# Fitting a minibinder to a glucose transporter subunit

A histidine lies on a strand of the target, at a site it shares with methionines, valines, a phenylalanine and several acidic side chains. The target is PTS glucose transporter subunit IIA from Lactobacillus sp. ESL0261, and the binder is a 72-residue helical miniprotein. Every structure and outcome here comes from prediction, and no binding was measured.

Target sequence: MTFSTPAAGVVLPLEDVADSVFASKSMGEGFAVKPSEGSIYAPVSGKVTMLAETKHGIGITTNNGLEVLIHLGIDTVELKGNPFKLFIKKDDEVVTGQKIAFMDIKQVKDSGKDPTVIVVITNSKDKVKNVKYTLTNKSAADFDEIMSVQL

Starting binder: MSYIEKIEEAFKGLPQLEEFKKVILEFIEKKTLPPDKLETFELVLSMQNSLSDEKKEIISKVLQDFFNELNQ

The predicted pose of the binder on its target:
């Protein structure tokens, strides 16, 4: 099963994210992107099962039972949703590469926050046997494959 | 029961959630819980299908009560 980039930008391994809770993989296996553009896309197909009230968190459950969190920026809950627009609702079906949100990168940076987009499989300890990274520490564009997982 | 004891009980029998439990306990033991970490834990907690709604409510209440205690 493959994960596409949620945003155009530079792909980072989780270990390089400036948030120790994500970087330690305590929240699961995944990757991050330092975005160059504000459009946010679904990294996988599935159902939208969670949306944070402040719009910085999106949960997608895949048909094969992966629980995927897309977290917009670091420490961005404190911005109270102001930089974010969501184009999806809970229970919507989404497909890989579908635009699901917009993040105003300038507003995030002007507030002193990191706009890095984090993707984690929150149940990877239960569901994922192996992870392979296709693109690391390089620029990603629309629909670029970043990571694949074996169940 | 203490915060630690309530967390240990709510996660009992779920070894696949051990790392998630441990990071929560670490913050309780260090007596710190920044708002962004509280929200991250709540988001991830809400996605955990291995936990019953009752267990999720217990864990969330501990996190909220602990956060509020730190800000008094």
């Amino acid at each position: 099963m493959t994960f596409s980039t949620p945003a155009a930008g530079v792909v980072l391994p989780l270990e390089d994210v400036a948030d120790s809770v994500f970087a330690s993989k305590s929240m699961g296996e995944g990757f991050a992107v330092k975005p160059s553009e504000g459009s946010i896309y679904a990294p996988v197909s599935g159902k939208v099962t969670m949306l944070a009230e402040t719009k910085h968190g999106i949960g997608i459950t895949t048909n094969n039972g992966l629980e995927v969190l897309i977290h917009l920026g670091i420490d961005t809950v404190e911005l109270k949703g102001n930089p974010f627009k969501l184009f999806i609702k809970k229970d919507d079906e989404v497909v890989t590469g579908q635009k699901i949100a917009f993040m105003d990168i300038k507003q995030v940076k002007d507030s002193g926050k990191d706009p890095t987009v984090i993707v984690v499989i929150t149940n990877s300890k239960d569901k994922v046997k192996n992870v392979k990274y296709t693109l690391t520490n390089k620029s990603a564009a629309d629909f670029d494959e970043i990571m694949s997982v074996q169940l | 029961m203490s915060y630690i004891e309530k967390i240990e009980e709510a996660f009992k029998g779920l070894p696949q959630l051990e790392e998630f439990k441990k990071v929560i306990l670490e913050f309780i033991e260090k007596k710190t819980l920044p708002p962004d970490k509280l929200e991250t834990f709540e988001l991830v907690l809400s996605m955990q299908n291995s936990l019953s709604d009752e267990k999720k409510e217990i864990i969330s209440k501990v996190l909220q009560d602990f956060f509020n205690e730190l800000n008094q």

Each variant is built on and compared with the template, the best design so far. Mutations always refer to the binder.

## 1. F27L and L43F

The F27L/L43F variant is predicted to perform far worse than the template. In helix 2, Leu27 loses the hold that phenylalanine has on target Val21. In helix 3, Leu43 rests on target Met50, Ala52 and His56, whereas Phe43 leaves His56 and reaches Gly57, Gly59 and Leu69. Binder Met47 also loses Met50 and Val68, so the ring may crowd its neighbour.

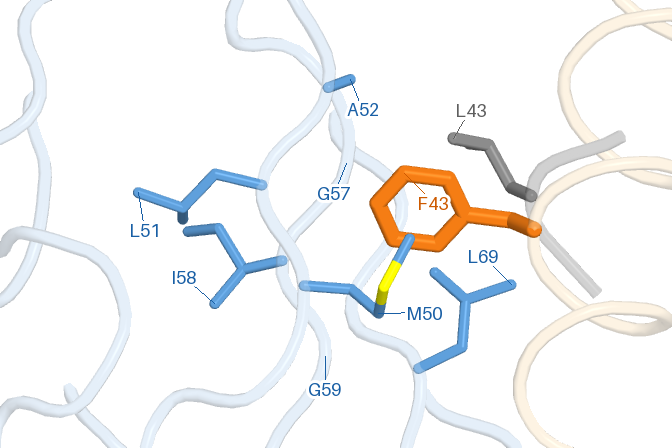
L43F near target Met50, Ala52, Gly59 and Leu69, with the old side chain gray, the new one orange and target residues blue. Only one of the repeated predictions is pictured each time, with dashes for its possible hydrogen bonds; a bond that most other predictions lack is treated as absent in the text.

## 2. F20E and E39I

With F20E and E39I, predicted affinity is far lower. Glu20, in helix 2, still touches target Met27 and gains a salt bridge to Lys125, but a carboxylate is a poor substitute for a ring beside methionine. Ile39, in helix 3, keeps target Val77 and loses His56. Either exchange could outweigh the new ion pair.

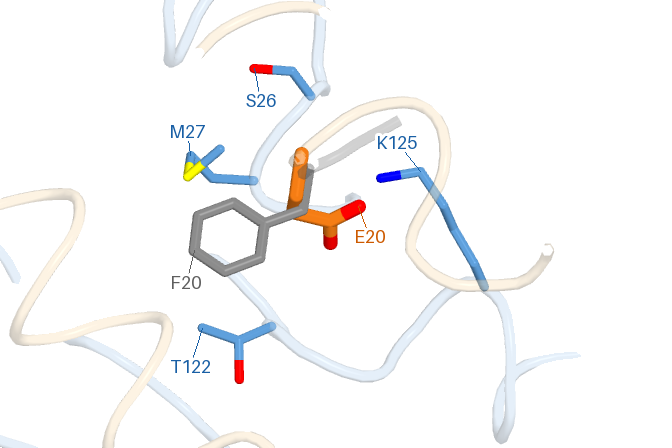
F20E with target Ser26, Met27 and Lys125.

## 3. Q16E and Q48Y

Given Q16E and Q48Y, the variant is expected to fall far short of the template. Both original glutamines lie in loops, Gln16 against target Asp126 and Gln48 hydrogen-bonded to the backbone of target Thr122. The variant cannot be placed reliably, so charge repulsion at 16 and a lost bond at 48 remain conjectures.

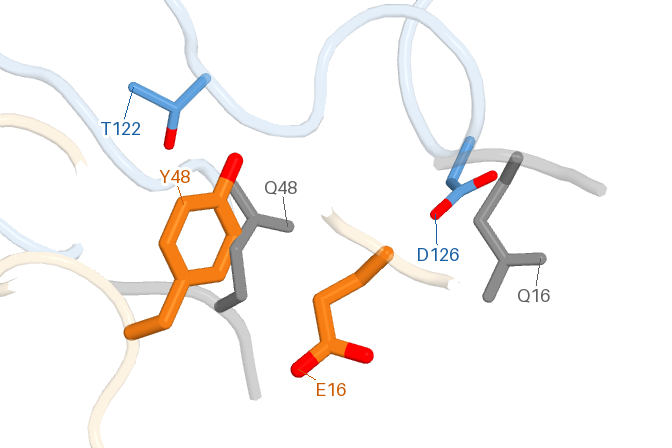
Q48Y and Q16E with target Thr122 and Asp126.

## 4. Q16F and E39D

The Q16F/E39D variant may well bind more tightly than the template, according to the prediction. Phe16 covers target Lys125 as well as Asp126. Asp39, one methylene shorter than glutamate, turns a packing contact with target His56 into a hydrogen bond while keeping Val77. Binder Asn49 also engages target Glu67 more fully. Both mutations enter the template.

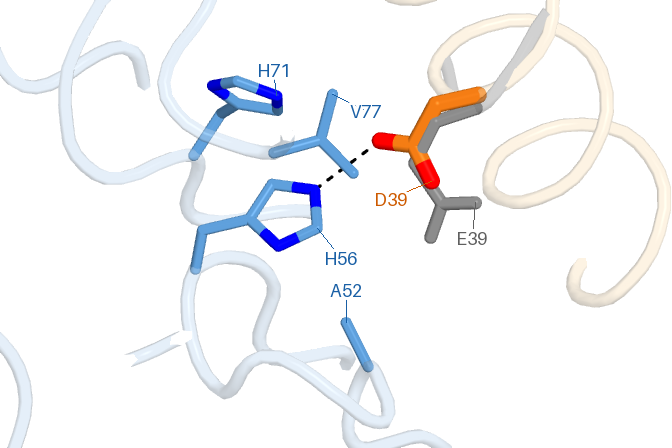
E39D with target His56, His71 and Val77.

## 5. F16Q, V44F, M47H and Q48K

Prediction places the combination of F16Q, V44F, M47H and Q48K far below the template. Gln16 gives up target Lys125, while Phe44 fits more bulk against the same Met27 and Thr122. His47 bonds to the target's Val68 backbone but loses Thr122, and Lys48 adds a salt bridge to Glu67. The new polar contacts may not repay putting rigid rings on this face of helix 3.

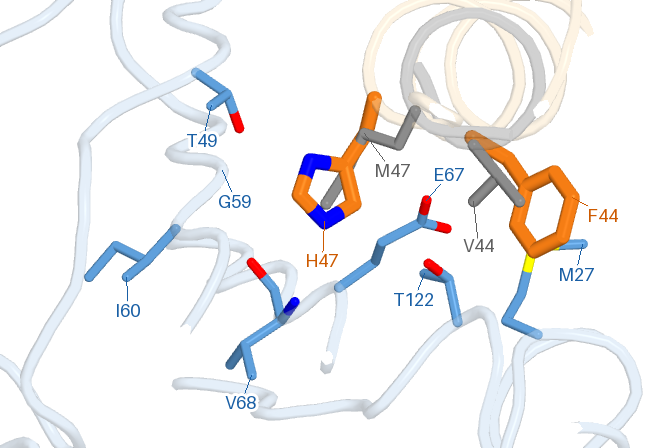
M47H and V44F with target Met27, Glu67, Val68 and Thr122.

## 6. F16Q and N49S

The F16Q/N49S variant is predicted to perform on par with the template, which is retained. Gln16 again loses target Lys125. In the loop after helix 3, Ser49 packs less against target Glu67 than asparagine does but preserves hydrogen bonding from both backbone and side chain. Unless the changes offset each other, the ring at 16 contributes little.

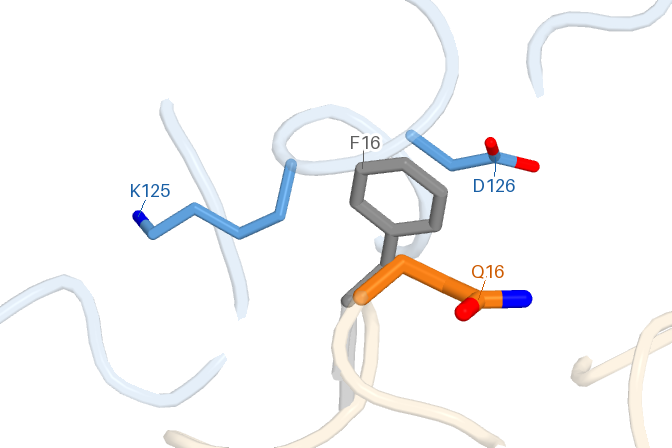
F16Q with target Lys125 and Asp126.

## 7. D39E and M47T

For D39E with M47T, computed affinity is lower. Glu39 touches target His56 without the hydrogen bond made by aspartate. Met47 stretches across target Met50, Gly59, Glu67, Val68, Leu69 and Thr122, and the short threonine replaces all this with a hydrogen bond to Thr122. Both losses are plausible causes.

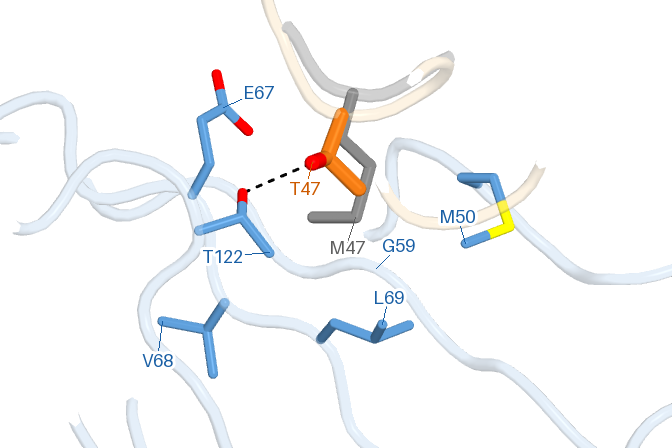
M47T with target Met50, Leu69 and Thr122.

## 8. F16R, E19D, F27Y and Q48L

Given F16R, E19D, F27Y and Q48L, binding is expected to fall well short of the template's. Arg16 gains a salt bridge to target Asp126 and hydrogen bonds to the target backbone. Asp19, in helix 2, keeps the bridge to target Lys125, and Tyr27 stays on Val21. Leu48 touches target Thr122 but cannot hydrogen-bond to its backbone. That is the evident loss, though the contacts hardly explain so large a drop.

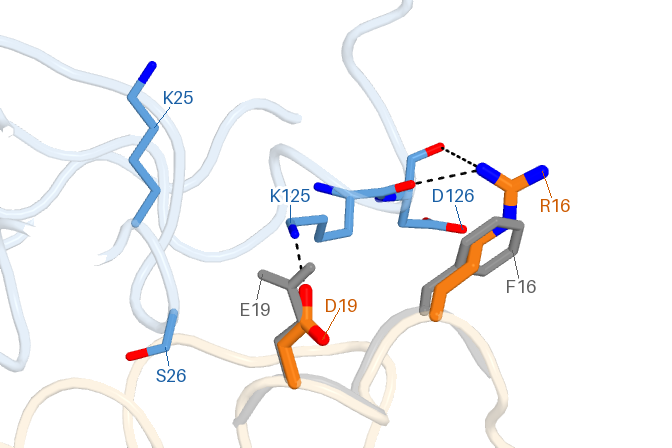
F16R and E19D with target Ser26, Lys125 and Asp126.

## 9. F20L and V44I

The F20L/V44I variant is modelled as binding less tightly than the template. Both new side chains keep their target partners, Met27 for Leu20, and Met27 and Thr122 for Ile44. Nearby, however, binder Thr40 loses Met27 and binder Met47 loses Thr122. Packing around the target methionine seems sensitive to shape, even among hydrophobic residues.

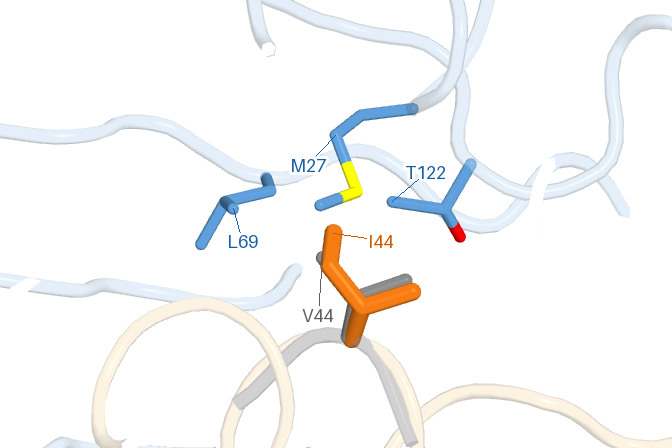
V44I with target Met27, Leu69 and Thr122.

## 10. M47T and N49M

Prediction puts M47T with N49M level with the template, which stays in place. Thr47 hydrogen-bonds to target Thr122 and this time touches Leu69. Met49 trades hydrogen bonds to target Glu67 for packing on Glu67 and Thr49. Met47 is therefore replaceable in this setting. Either Met49 compensates, or D39E accounts for much of the decline in variant 7.

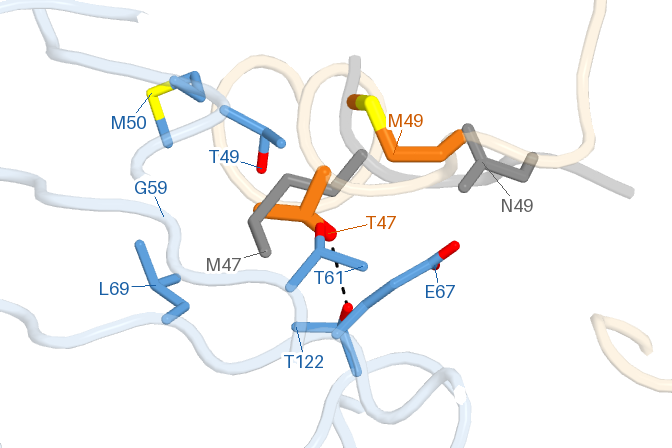
M47T and N49M with target Thr49, Glu67, Leu69 and Thr122.

## 11. K37M and L43F

The K37M/L43F variant is predicted to perform far worse than the template. Met37, in helix 3, retains the packing of lysine on target Val21 but forfeits its salt bridge to target Asp19. Phe43 again reaches the target strand around Gly59, while binder Met47 loses Met50, Leu69 and Thr122. The repetition strengthens the case for crowding.

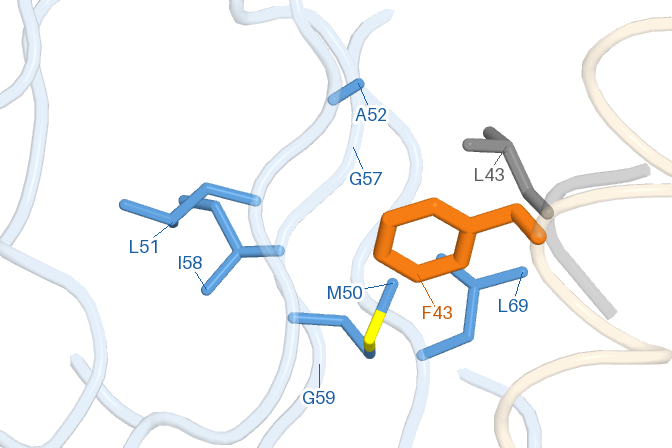
L43F with target Met50, Ala52, Gly59 and Leu69.

## 12. D36Y, K37L, D39I and M47Y

With D36Y, K37L, D39I and M47Y, predicted affinity is far lower. No dependable binding geometry emerges. The mutations remove three charges from helix 3, including the partners of target Asp19 and His56, and put a rigid ring in place of the flexible Met47. Their separate effects cannot be resolved.

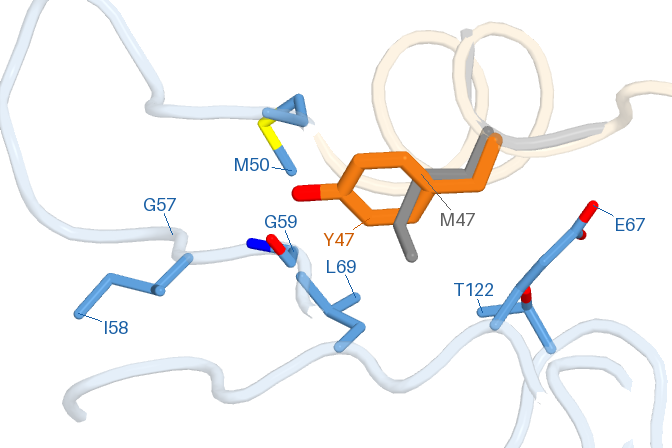
M47Y laid onto the template's pose, with target Met50, Gly59, Leu69 and Thr122.

## 13. V23A and T40V

Given V23A and T40V, the variant is expected to equal the template, and neither mutation is adopted. In helix 2, Val23 rests on target Ser26, which alanine only grazes. In helix 3, Val40 is close to threonine in shape and keeps target Phe22 and Met27. Neither the bulk at 23 nor the hydroxyl at 40 appears essential.

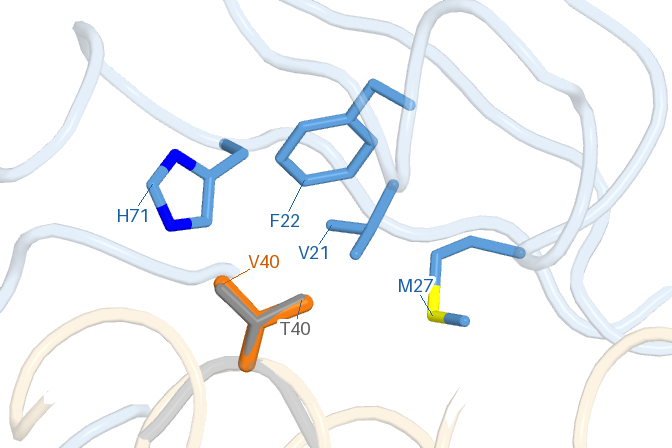
T40V with target Phe22, Met27 and His71.

## 14. F20I and L43W

The F20I/L43W variant may well bind much less tightly, by prediction. Ile20 still meets target Met27. Trp43 lies on target Met50, Leu51 and Ala52 but leaves His56, while binder Met47 loses Gly59 and Asn49 loses part of its hold on Glu67. A large ring at 43 again seems to unsettle its neighbours, though losing Phe20 may contribute.

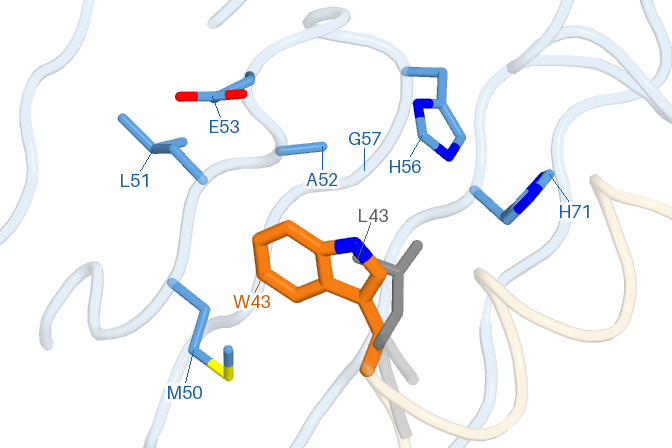
L43W with target Met50, Leu51, Ala52 and His56.

## 15. K37I and M47V

Prediction places K37I with M47V below the template. Ile37 keeps target Val21 but has no charge to offer Asp19. Val47 reaches only target Met50, and unlike threonine it cannot hydrogen-bond to Thr122. The variant thus gives up an ion pair and broad packing together.

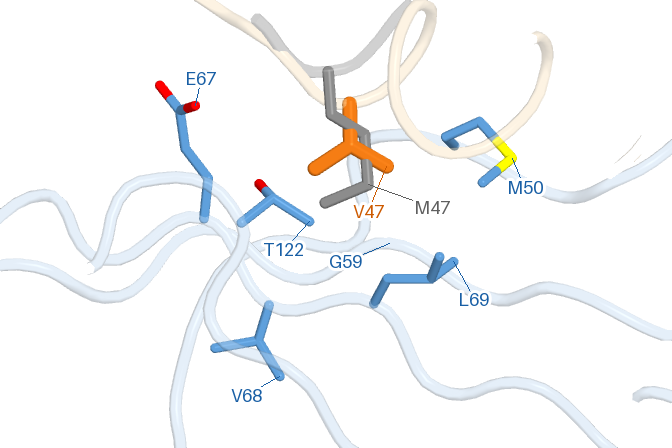
M47V with target Met50, Leu69 and Thr122.

## 16. V23A, P35S, D36A and N49S

The variant carrying V23A, P35S, D36A and N49S is predicted to outperform the template. Asp36, early in helix 3, sits close to target Asp19, Asp75 and Glu78. Alanine removes that like charge while still touching Asp75, and binder Lys37 gains a salt bridge to Asp75. Ser35, like the proline before it, is peripheral. Ala23 only brushes target Ser26 and Met27, and Ser49 keeps the bonds to Glu67.

V23A and N49S have each appeared in a neutral variant, so relief of repulsion is the likeliest explanation, although D36A is not tested alone. All four mutations enter the template.

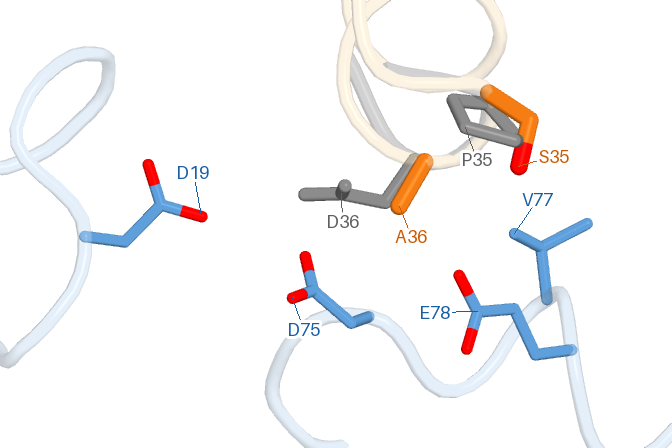
D36A and P35S with target Asp19, Asp75 and Glu78.

## 17. F16R, L43F, M47T and S49P

For F16R, L43F, M47T and S49P together, computed affinity is far lower. Arg16 pairs with target Asp126, Phe43 again leaves His56 for Gly57 and Leu69, and Thr47 exchanges broad packing for bonds to Thr122. Pro49, lacking both an amide hydrogen and a hydroxyl, abandons target Glu67 and touches Asn123. Shortening residue 47 does not rescue this Phe43 variant, so crowding of methionine may be only part of the problem.

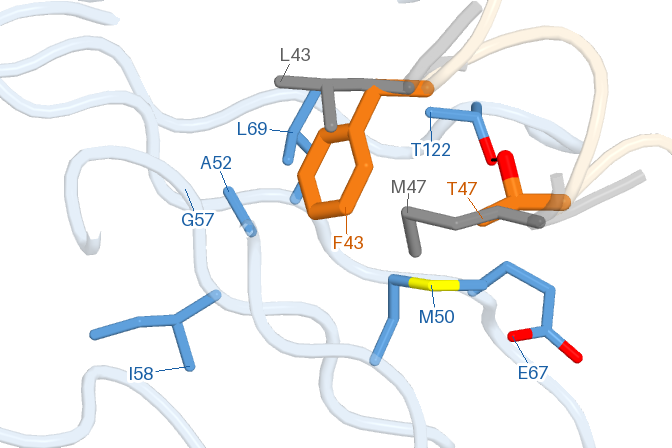
L43F and M47T with target Met50, Ala52, Leu69 and Thr122.

## 18. K37N and S46V

Given K37N and S46V, the variant is expected to fall far short of the template. Its position on the target is uncertain. Asparagine lacks the charge and reach with which Lys37 bridges target Asp19 and Asp75 and lies on Val21. Ser46, in helix 3, makes only glancing contact with target Met50, so the lysine is the stronger suspect.

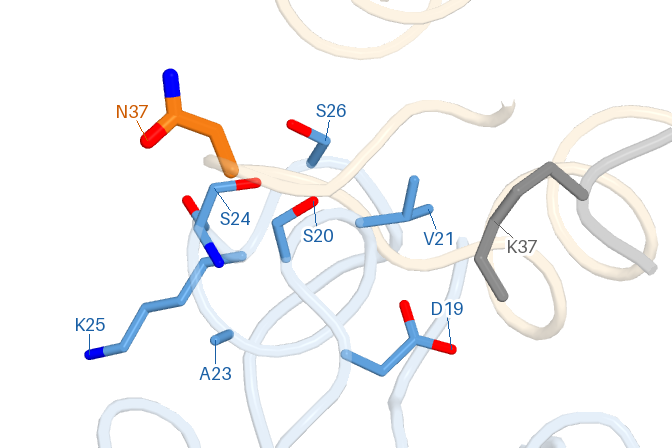
K37N laid onto the template's pose, with target Asp19, Ser20 and Val21.

## The resulting design

Variant 16 is the best overall. It carries Q16F, V23A, P35S, D36A, E39D and N49S, has a confidently modelled interface, and is predicted to bind far better than the starting design.

Final binder: MSYIEKIEEAFKGLPFLEEFKKAILEFIEKKTLPSAKLDTFELVLSMQSSLSDEKKEIISKVLQDFFNELNQ

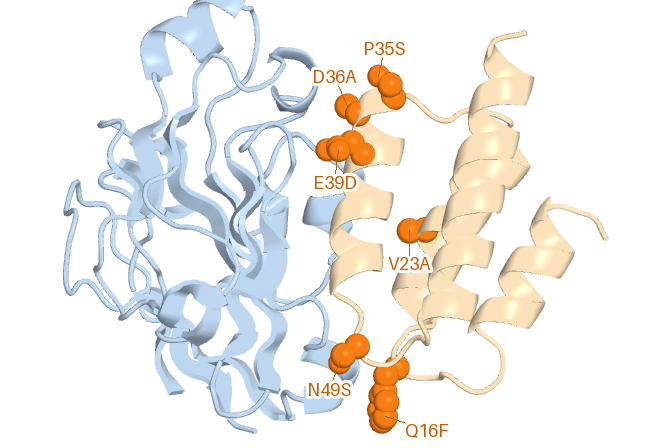
The final complex, with the target pale blue, the binder pale orange and side chains that differ from the start as orange spheres.

## What the predictions favor

Because mutations always come in groups, these preferences are inferences. Helix 3 carries most of the interface, and the predictions favor closely fitted nonpolar side chains along it: Leu43 on target Met50, Ala52 and His56, Phe41 and Val44 on target Met27, and Met47 across the strands. Threonine can serve at 47 when accompanied by Met49. From helix 2, Phe20 and Phe27 cover target Met27 and Val21.

Beside the target's acidic cluster, the predictions favor a small neutral residue at 36 and lysine at 37. They also favor Asp39 for target His56, Gln48 for the Thr122 backbone, and serine or asparagine at 49 for Glu67. Positions 16, 23 and 40 appear to allow some latitude.

The changes to avoid are aromatic rings at 43 or 47, extra bulk at 44, an acid at 36, and replacement of Phe20, Lys37 or Gln48. An added salt bridge or hydrogen bond offers no assurance of better predicted binding when the existing fit is disturbed.